A binder for this cupin type-2 domain-containing protein, from the TACK group of archaea, has to cover a surface built mostly of β-strands, where aliphatic and aromatic side chains lie among polar and charged ones. The chemical problem is to bury the nonpolar surface without leaving a charge stranded away from water or a partner. All structures and binding effects described here are computed estimates that await experimental confirmation.

Target sequence: MQVSKGPDPATVASNVYTLLMENDRVRVFDVHFKPGATAKMHWHPDHLGYVLKGGKLELTMKDGTINKLEVSTGKTFFLESQTHEAVNTGKTDVHLIVTELKR

Starting binder sequence: MALSPAIRRYLRLLMAALEDEAFMRRARREGRRMVRRAEAEGNSPYFDFDDEEDGDGSEDGRLIRFPILVYYFLDRADERRRREEEEEQQQ

Computed backbone of the complex, before any changes:
Amino acid sequence: MQVSKGPDPATVASNVYTLLMENDRVRVFDVHFKPGATAKMHWHPDHLGYVLKGGKLELTMKDGTINKLEVSTGKTFFLESQTHEAVNTGKTDVHLIVTELKR
Amino acid sequence: MALSPAIRRYLRLLMAALEDEAFMRRARREGRRMVRRAEAEGNSPYFDFDDEEDGDGSEDGRLIRFPILVYYFLDRADERRRREEEEEQQQ
């Protein structure tokens, strides 16, 4: 019943996002950025990230705002629904588990 | 694609917790505490839960906490929806 509000990362960013599991409440993705990899502009509902291997990401929001993030191994974050592009600007892999919350 | 042991454990914990009322009580209590601390420490473009005070700092402690936060936010969304339905029925 979840209606997407924008591009699906499983489709437009499949080089980075791999769907691991989906049920009525969540979608869970393996998210792997090699150095320089780009997840093209995509939409998320409210979502959480768990950092398996940290590094430097740069998010470009739909309105053009650029957010530079240093994500640390073992940290968790929660972000409200948004549309963004993400690039690994570091020299090492970045690996996350992203869990999207339906509704 | 080969799933790491950490990812498999996370998926197993997440799936098991969906129907566990004891886990939901824990998620409400611990999730609220974690969120309150993050709010007291300030707002950032992202919401980062530091586990120094609430956990032993081990990888297992952080991994177990991730599903707690997932269910906390799911529970909050359900609570909001139920309130909205009750208000609609009272109109």

Each round makes substitutions in the baseline, the best design up to that point.

## Round 1

M1Q + L11V gives no departure from the baseline in predicted affinity. Binder position 1 makes no stable contact with either side chain. In helix 1, Leu11 rests on the target's Leu20 and Val28, whereas the shorter valine only grazes Leu20 and Met21. New contacts elsewhere, including binder Tyr10 with target Val28, may compensate. The starting design remains the baseline.

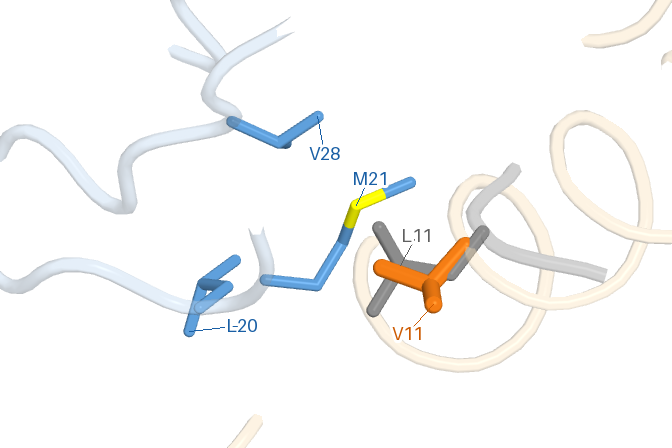
L11V beside target Leu20, Met21 and Val28, with the old side chain gray, the new one orange and target residues blue, as in all the close-ups. Here and below, any dashes link polar atoms that lie close in one sampled model; the text follows the consensus of the predictions, so the two can differ.

## Round 2

R62K + L63V lowers predicted affinity for the target. In helix 3, Arg62 lies against target Gly74 and Leu63 against target Tyr50. Lysine keeps the charge but merely brushes Tyr50, and valine loses steady contact altogether. Both replacements are shorter, which suggests that reach matters here. Neither is kept.

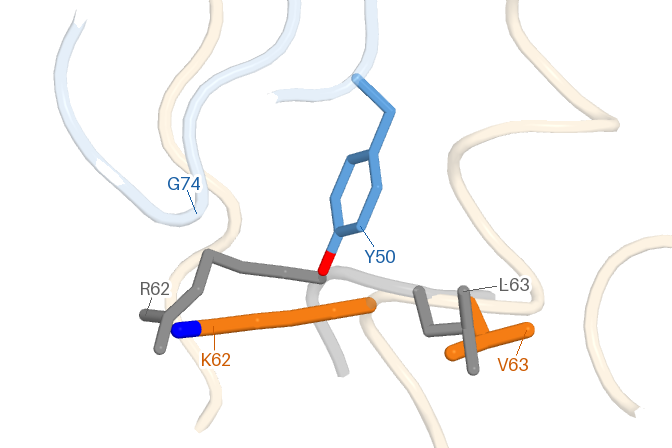
R62K + L63V with target Tyr50 and Gly74.

## Round 3

Predicted binding deteriorates after Y46D + D48S. In the baseline, these binder loop residues meet the target's Phe77 and Lys75, respectively. The variant cannot be placed reliably, so its contacts are unknown. Putting a carboxylate where a ring met another ring is a plausible cost, though D48S may contribute. The pair is discarded.

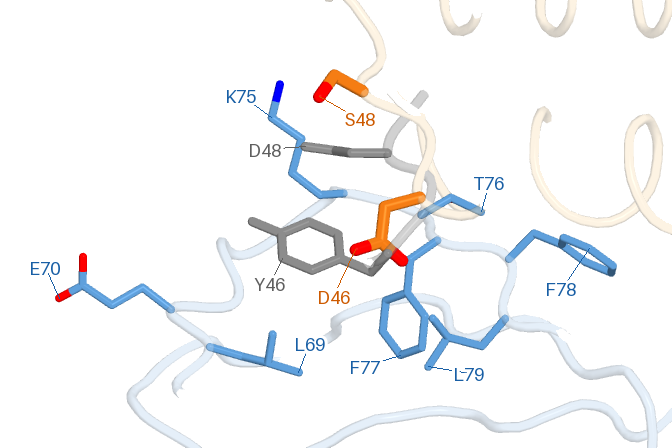
Y46D + D48S laid onto the earlier design's pose, near target Lys75, Thr76 and Phe77.

## Round 4

For L18F + Y46F, predicted affinity is level with the baseline. In helix 1, Leu18 touches target Arg25, and phenylalanine extends the contact to Asn23 and Val26. At loop position 46, removing the hydroxyl preserves contact with target Phe77 and adds target Leu69 and Val71. Broader contact brings no evident gain, and the baseline stands.

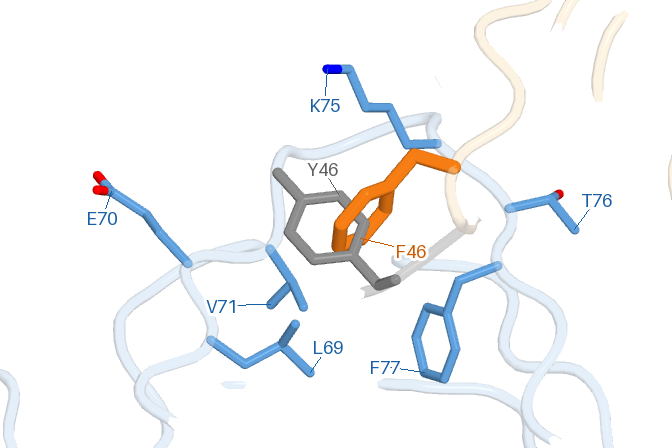
Y46F near target Leu69, Val71 and Phe77, with the old binder laid onto the new pose.

## Round 5

L14Q + R62Q reduces the expected affinity. Leu14 in helix 1 normally meets target Met21, and Arg62 meets target Gly74. No dependable pose emerges for the variant. A polar amide probably suits methionine less well than leucine does, but position 62 is also shortened again, and the two effects cannot be separated. Both substitutions are dropped.

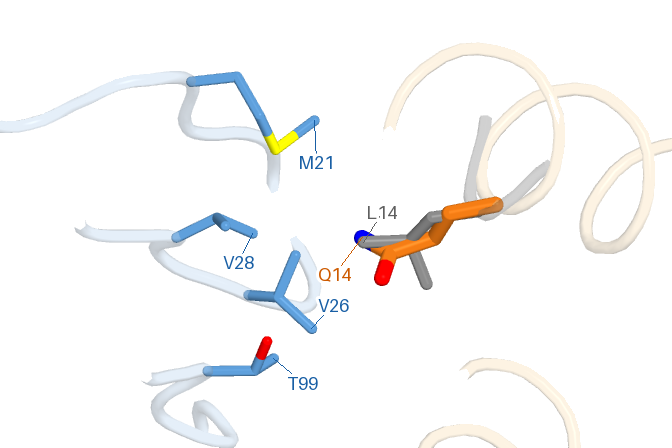
L14Q with target Met21, Val26, Val28 and Thr99.

## Round 6

Modelled binding improves after L18F + Y46F + R76E + A77L. Binder Phe18 adds target Asn23 to the Arg25 contact, and Phe46 stays against target Phe77. In helix 3, position 76 remains off the interface, while leucine at 77 reaches target Leu101, which alanine does not.

Because the two phenylalanines alone were neutral in round 4, the gain appears to need R76E, A77L or both. The new contact between leucines is the most direct explanation. All four substitutions enter the baseline.

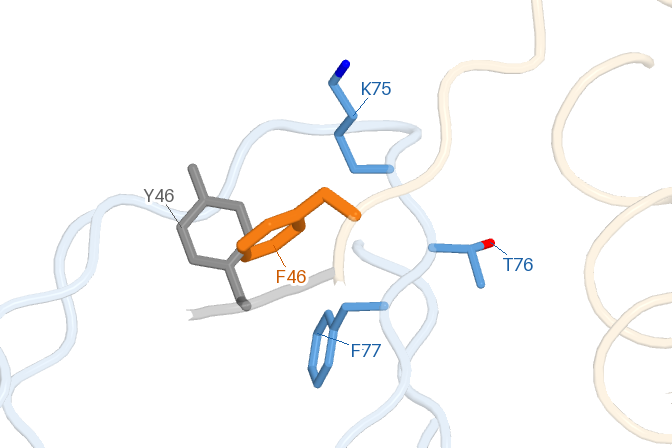
Y46F near target Lys75, Thr76 and Phe77, with the old binder laid onto the new pose.

## Round 7

L74M + L77E brings a steep decline in predicted affinity. Binder Leu74 in helix 3 spans target Arg25, Val26 and Leu101, but methionine retains only Arg25. Glu77 gives up Leu101 and brings its negative charge close to target Asp46. The salt bridge from binder Glu84 to target Arg103 also disappears. Uncovering Leu101 probably compounds the charge repulsion, and both leucines are retained.

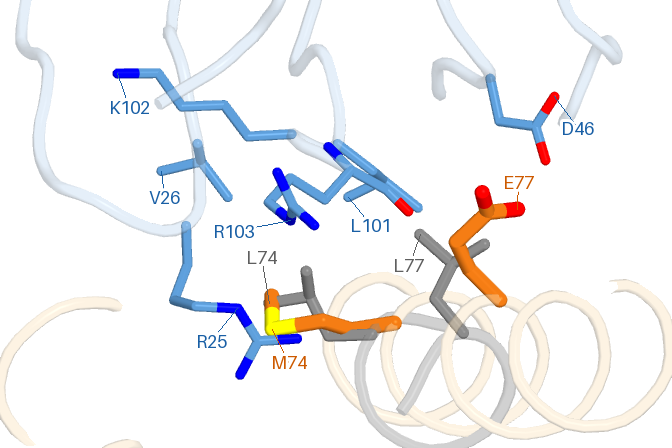
L74M + L77E with target Arg25, Val26, Asp46, Leu101 and Arg103.

## Round 8

I7T + D60E raises predicted affinity above the baseline. Ile7 in helix 1 touches target Leu20, Asp30, Leu52 and Ile97. Threonine keeps only Ile97, while binder Leu3 takes up contact with Leu20. Position 60 in helix 3 has no steady target partner before or after. A smaller, more polar residue may be easier to accommodate near Asp30, but the contacts do not clearly explain the gain. Both substitutions are carried forward.

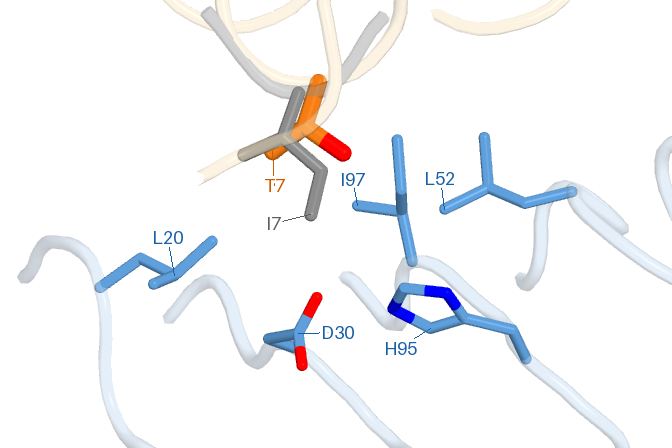
I7T with target Leu20, Asp30, Leu52 and Ile97.

## Round 9

Computed binding deteriorates sharply after P45R + F73Y + L74A + L77E. Binder loop residue Pro45 makes a backbone hydrogen bond with target Phe78 and touches Leu79, whereas arginine only skims that region. In helix 3, Tyr73 preserves the ring's contacts with target Leu48 and Phe78, but Ala74 hardly reaches Arg25 or Leu101.

Glu77 again leaves Leu101, this time pairing with target Arg103, which loses binder Glu84. Rounds 7 and 9 thus share lost coverage of Leu101, a likelier common cause than repulsion. None of the four is kept.

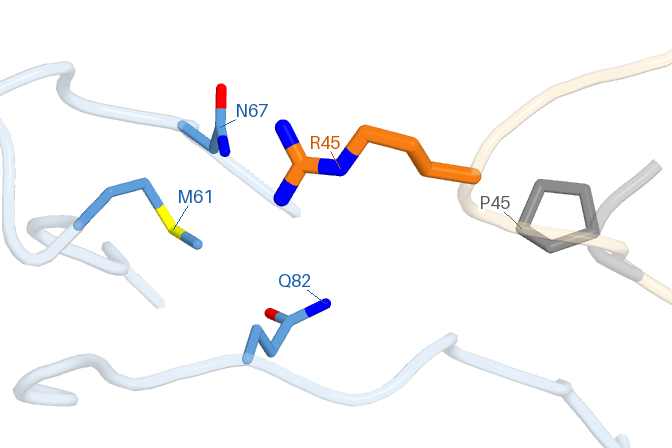
P45R with target Met61, Asn67 and Gln82, the old binder laid onto the new pose.

## Round 10

With S4W + F66V, predicted affinity falls below the baseline. Ser4, in the binder's opening loop, scarcely meets target Leu52. Tryptophan lies against Leu52, Lys53 and His95 and forms a hydrogen bond with the histidine. In helix 3, however, Phe66 covers target Leu48, Gly49, Tyr50, Thr76 and Ile97, and valine keeps only Tyr50. Binder Pro45 also loses its backbone hydrogen bond. The peripheral gains apparently cannot offset these losses, and the baseline is unchanged.

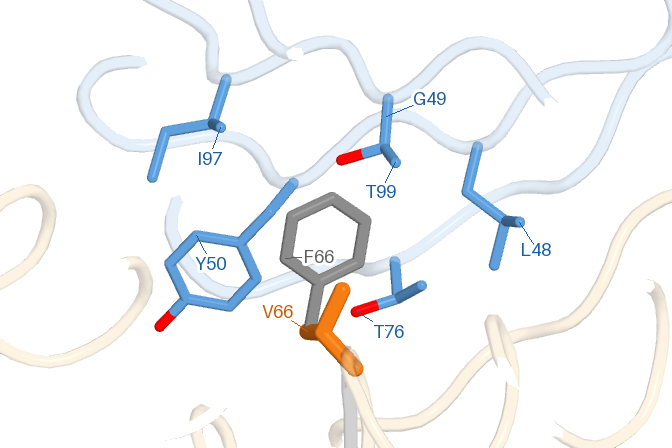
F66V with target Leu48, Gly49, Tyr50, Thr76 and Ile97.

## Round 11

L63V + F73S greatly lowers the expected affinity. These helix 3 positions ordinarily cover target Tyr50 and the Leu48 and Phe78 patch, respectively. The variant has no trustworthy pose. Serine is too small and polar to replace a ring on that patch, a likely cause, although L63V also featured in the decline of round 2. The pair is set aside.

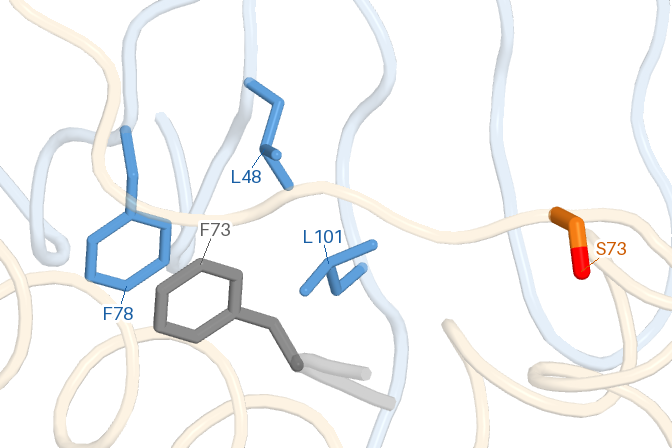
F73S laid onto the earlier design's pose, with target Leu48, Phe78 and Leu101.

## Round 12

Predicted binding remains comparable after E19R + E41N. These positions, in helices 1 and 2, make no lasting target contact before or after. Removing negative charge away from the interface seems to matter little here, and the substitutions are not adopted.

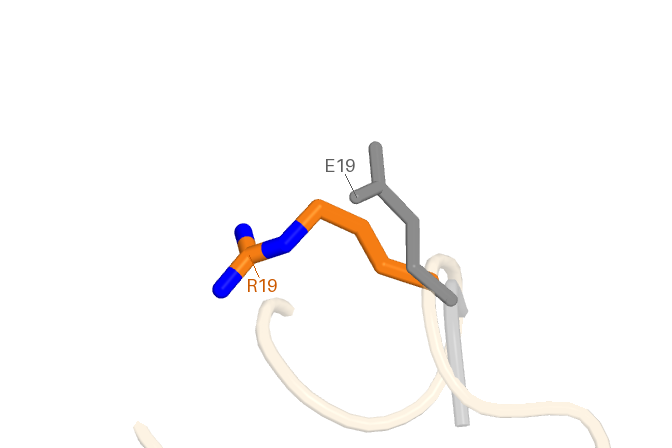
E19R, with no target residue close enough to be drawn.

## Round 13

P67V + R83L yields an improvement over the baseline in predicted affinity. Neither helix 3 position holds a steady contact with the target in either design. Elsewhere, binder Phe49 gains target Thr76, Arg62 gains Tyr50, and Leu74 gains Val26. Proline lacks the amide hydrogen that a helix uses for backbone bonding, so replacing it may help this helix settle against the target. That explanation is indirect, and R83L could contribute. Both substitutions join the baseline.

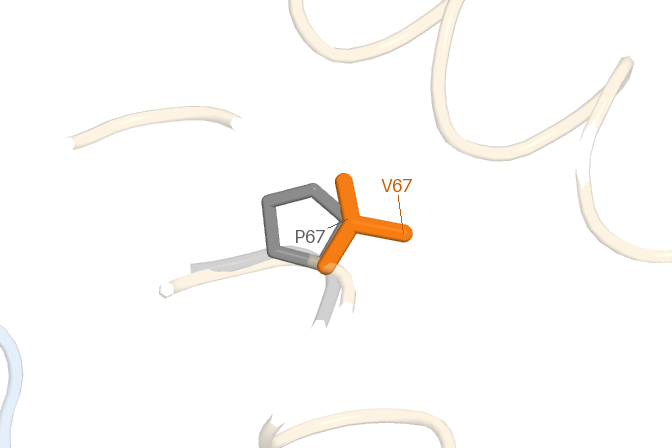
P67V, with no target residue near enough to appear.

## Round 14

F18D + L63K lowers modelled affinity for the target. Binder Phe18 lies across target Asn23, Arg25 and Val26, and aspartate exchanges this coverage for a salt bridge with Arg25. Lys63 still touches target Tyr50, as leucine did, but introduces a charge there. Either change could carry a desolvation cost that the salt bridge fails to repay. Neither is kept.

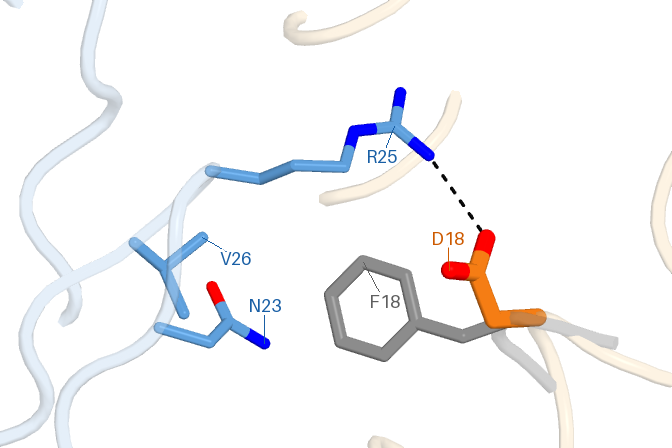
F18D with target Asn23, Arg25 and Val26.

## Round 15

Expected binding deteriorates severely after L3F + F73P. In the baseline, binder loop residue Leu3 touches target Leu20, and Phe73 covers target Leu48 and Phe78. The variant's placement is too uncertain to assign contacts. Proline removes the aromatic ring and probably distorts helix 3, though a cost from L3F cannot be excluded. The baseline stands.

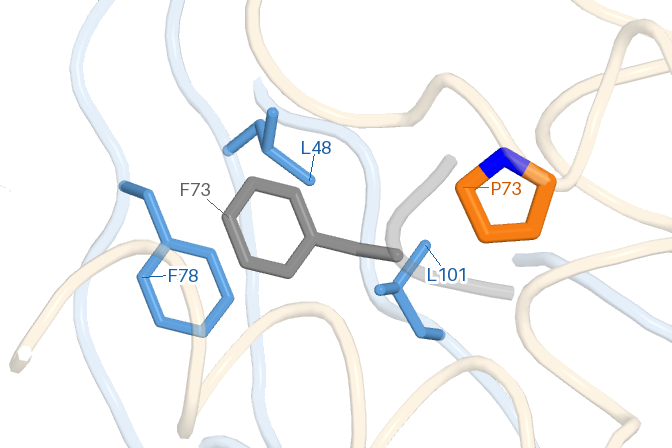
F73P laid onto the earlier design's pose, with target Leu48, Phe78 and Leu101.

## Round 16

L11K + E59Y produces a decline in predicted affinity. Lys11 gives up leucine's snug fit against target Leu20 and Val28, making only glancing contact with Leu20 and Met21, and binder Thr7 loses target Ile97. Position 59 in helix 3 just brushes target Tyr50 with either side chain. Valine at 11 loosened the same contacts without penalty in round 1, so charge beside this nonpolar patch is the likelier difficulty. The pair is discarded.

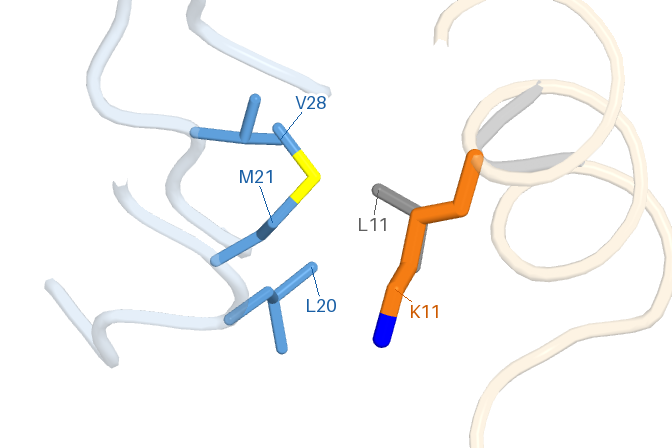
L11K with target Leu20, Met21 and Val28.

## Round 17

I64L + L77R keeps predicted affinity at baseline. Position 64 in helix 3 stays clear of the target. Binder Leu77 touches target Leu101 and Arg103. Arginine preserves the Leu101 contact and adds a salt bridge to Asp46 and a hydrogen bond to the Arg103 backbone, while binder Glu84 loses its salt bridge. Unlike glutamate, arginine offers both a long nonpolar stem and a charge complementary to Asp46, which may explain why it is tolerated. The baseline is retained.

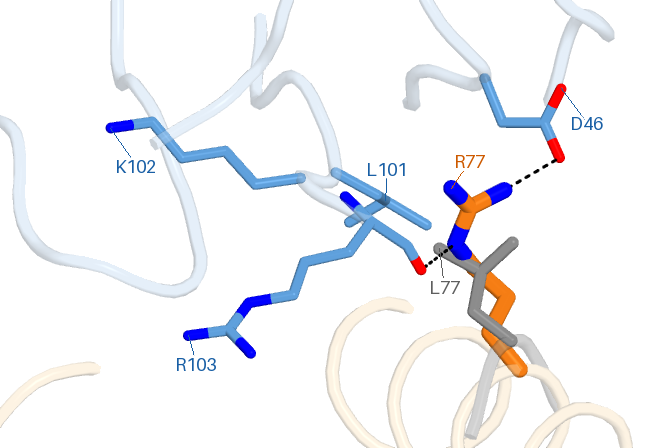
L77R with target Asp46, Leu101 and Arg103.

## What the target favors

The best design comes from round 13 and carries I7T + L18F + Y46F + D60E + P67V + R76E + A77L + R83L. Its predicted binding is far better than that of the starting design, and its interface is modelled with confidence.

Final binder sequence: MALSPATRRYLRLLMAAFEDEAFMRRARREGRRMVRRAEAEGNSPFFDFDDEEDGDGSEEGRLIRFVILVYYFLDELDERRRLEEEEEQQQ

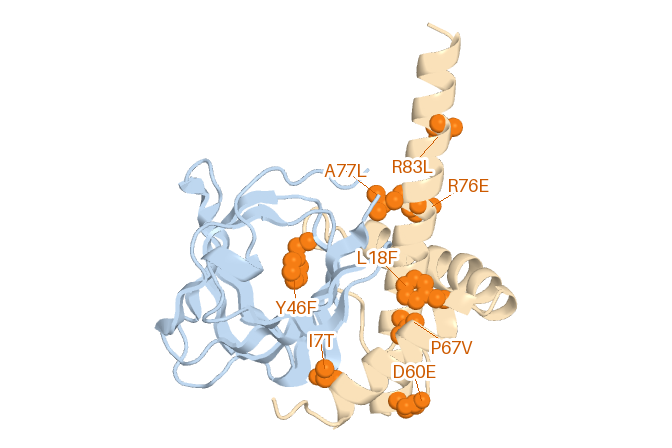
The whole final complex, with the target pale blue, the binder pale orange and side chains that differ from the start as orange spheres.

The predictions favor a largely nonpolar face on helix 3, although the substitutions came in groups and individual roles remain inferences. Binder Phe66 and Phe73 supply broad rings over the target's strands around Leu48, and Leu63 meets Tyr50, with the long Arg62 alongside. Binder Leu74 and position 77 should keep target Leu101 covered, with leucine or arginine serving at 77. At the rim, binder Asp78 and Glu84 pair with target Arg25 and Arg103.

In helix 1, the models favor threonine at 7 (introduced with Glu60), Tyr10 hydrogen-bonded to target Thr99, and nonpolar residues at 11, 14 and 18. The binder's loop calls for an aromatic residue at 46 against target Phe77, while the backbones of binder Phe47 and Phe49 bond to target Phe78 and Thr76.

The changes to avoid, on these predictions, are shrinking the central rings, placing proline within helix 3, and putting carboxylates at binder positions 18, 46 or 77. In these rounds, a new salt bridge never makes up for lost nonpolar coverage.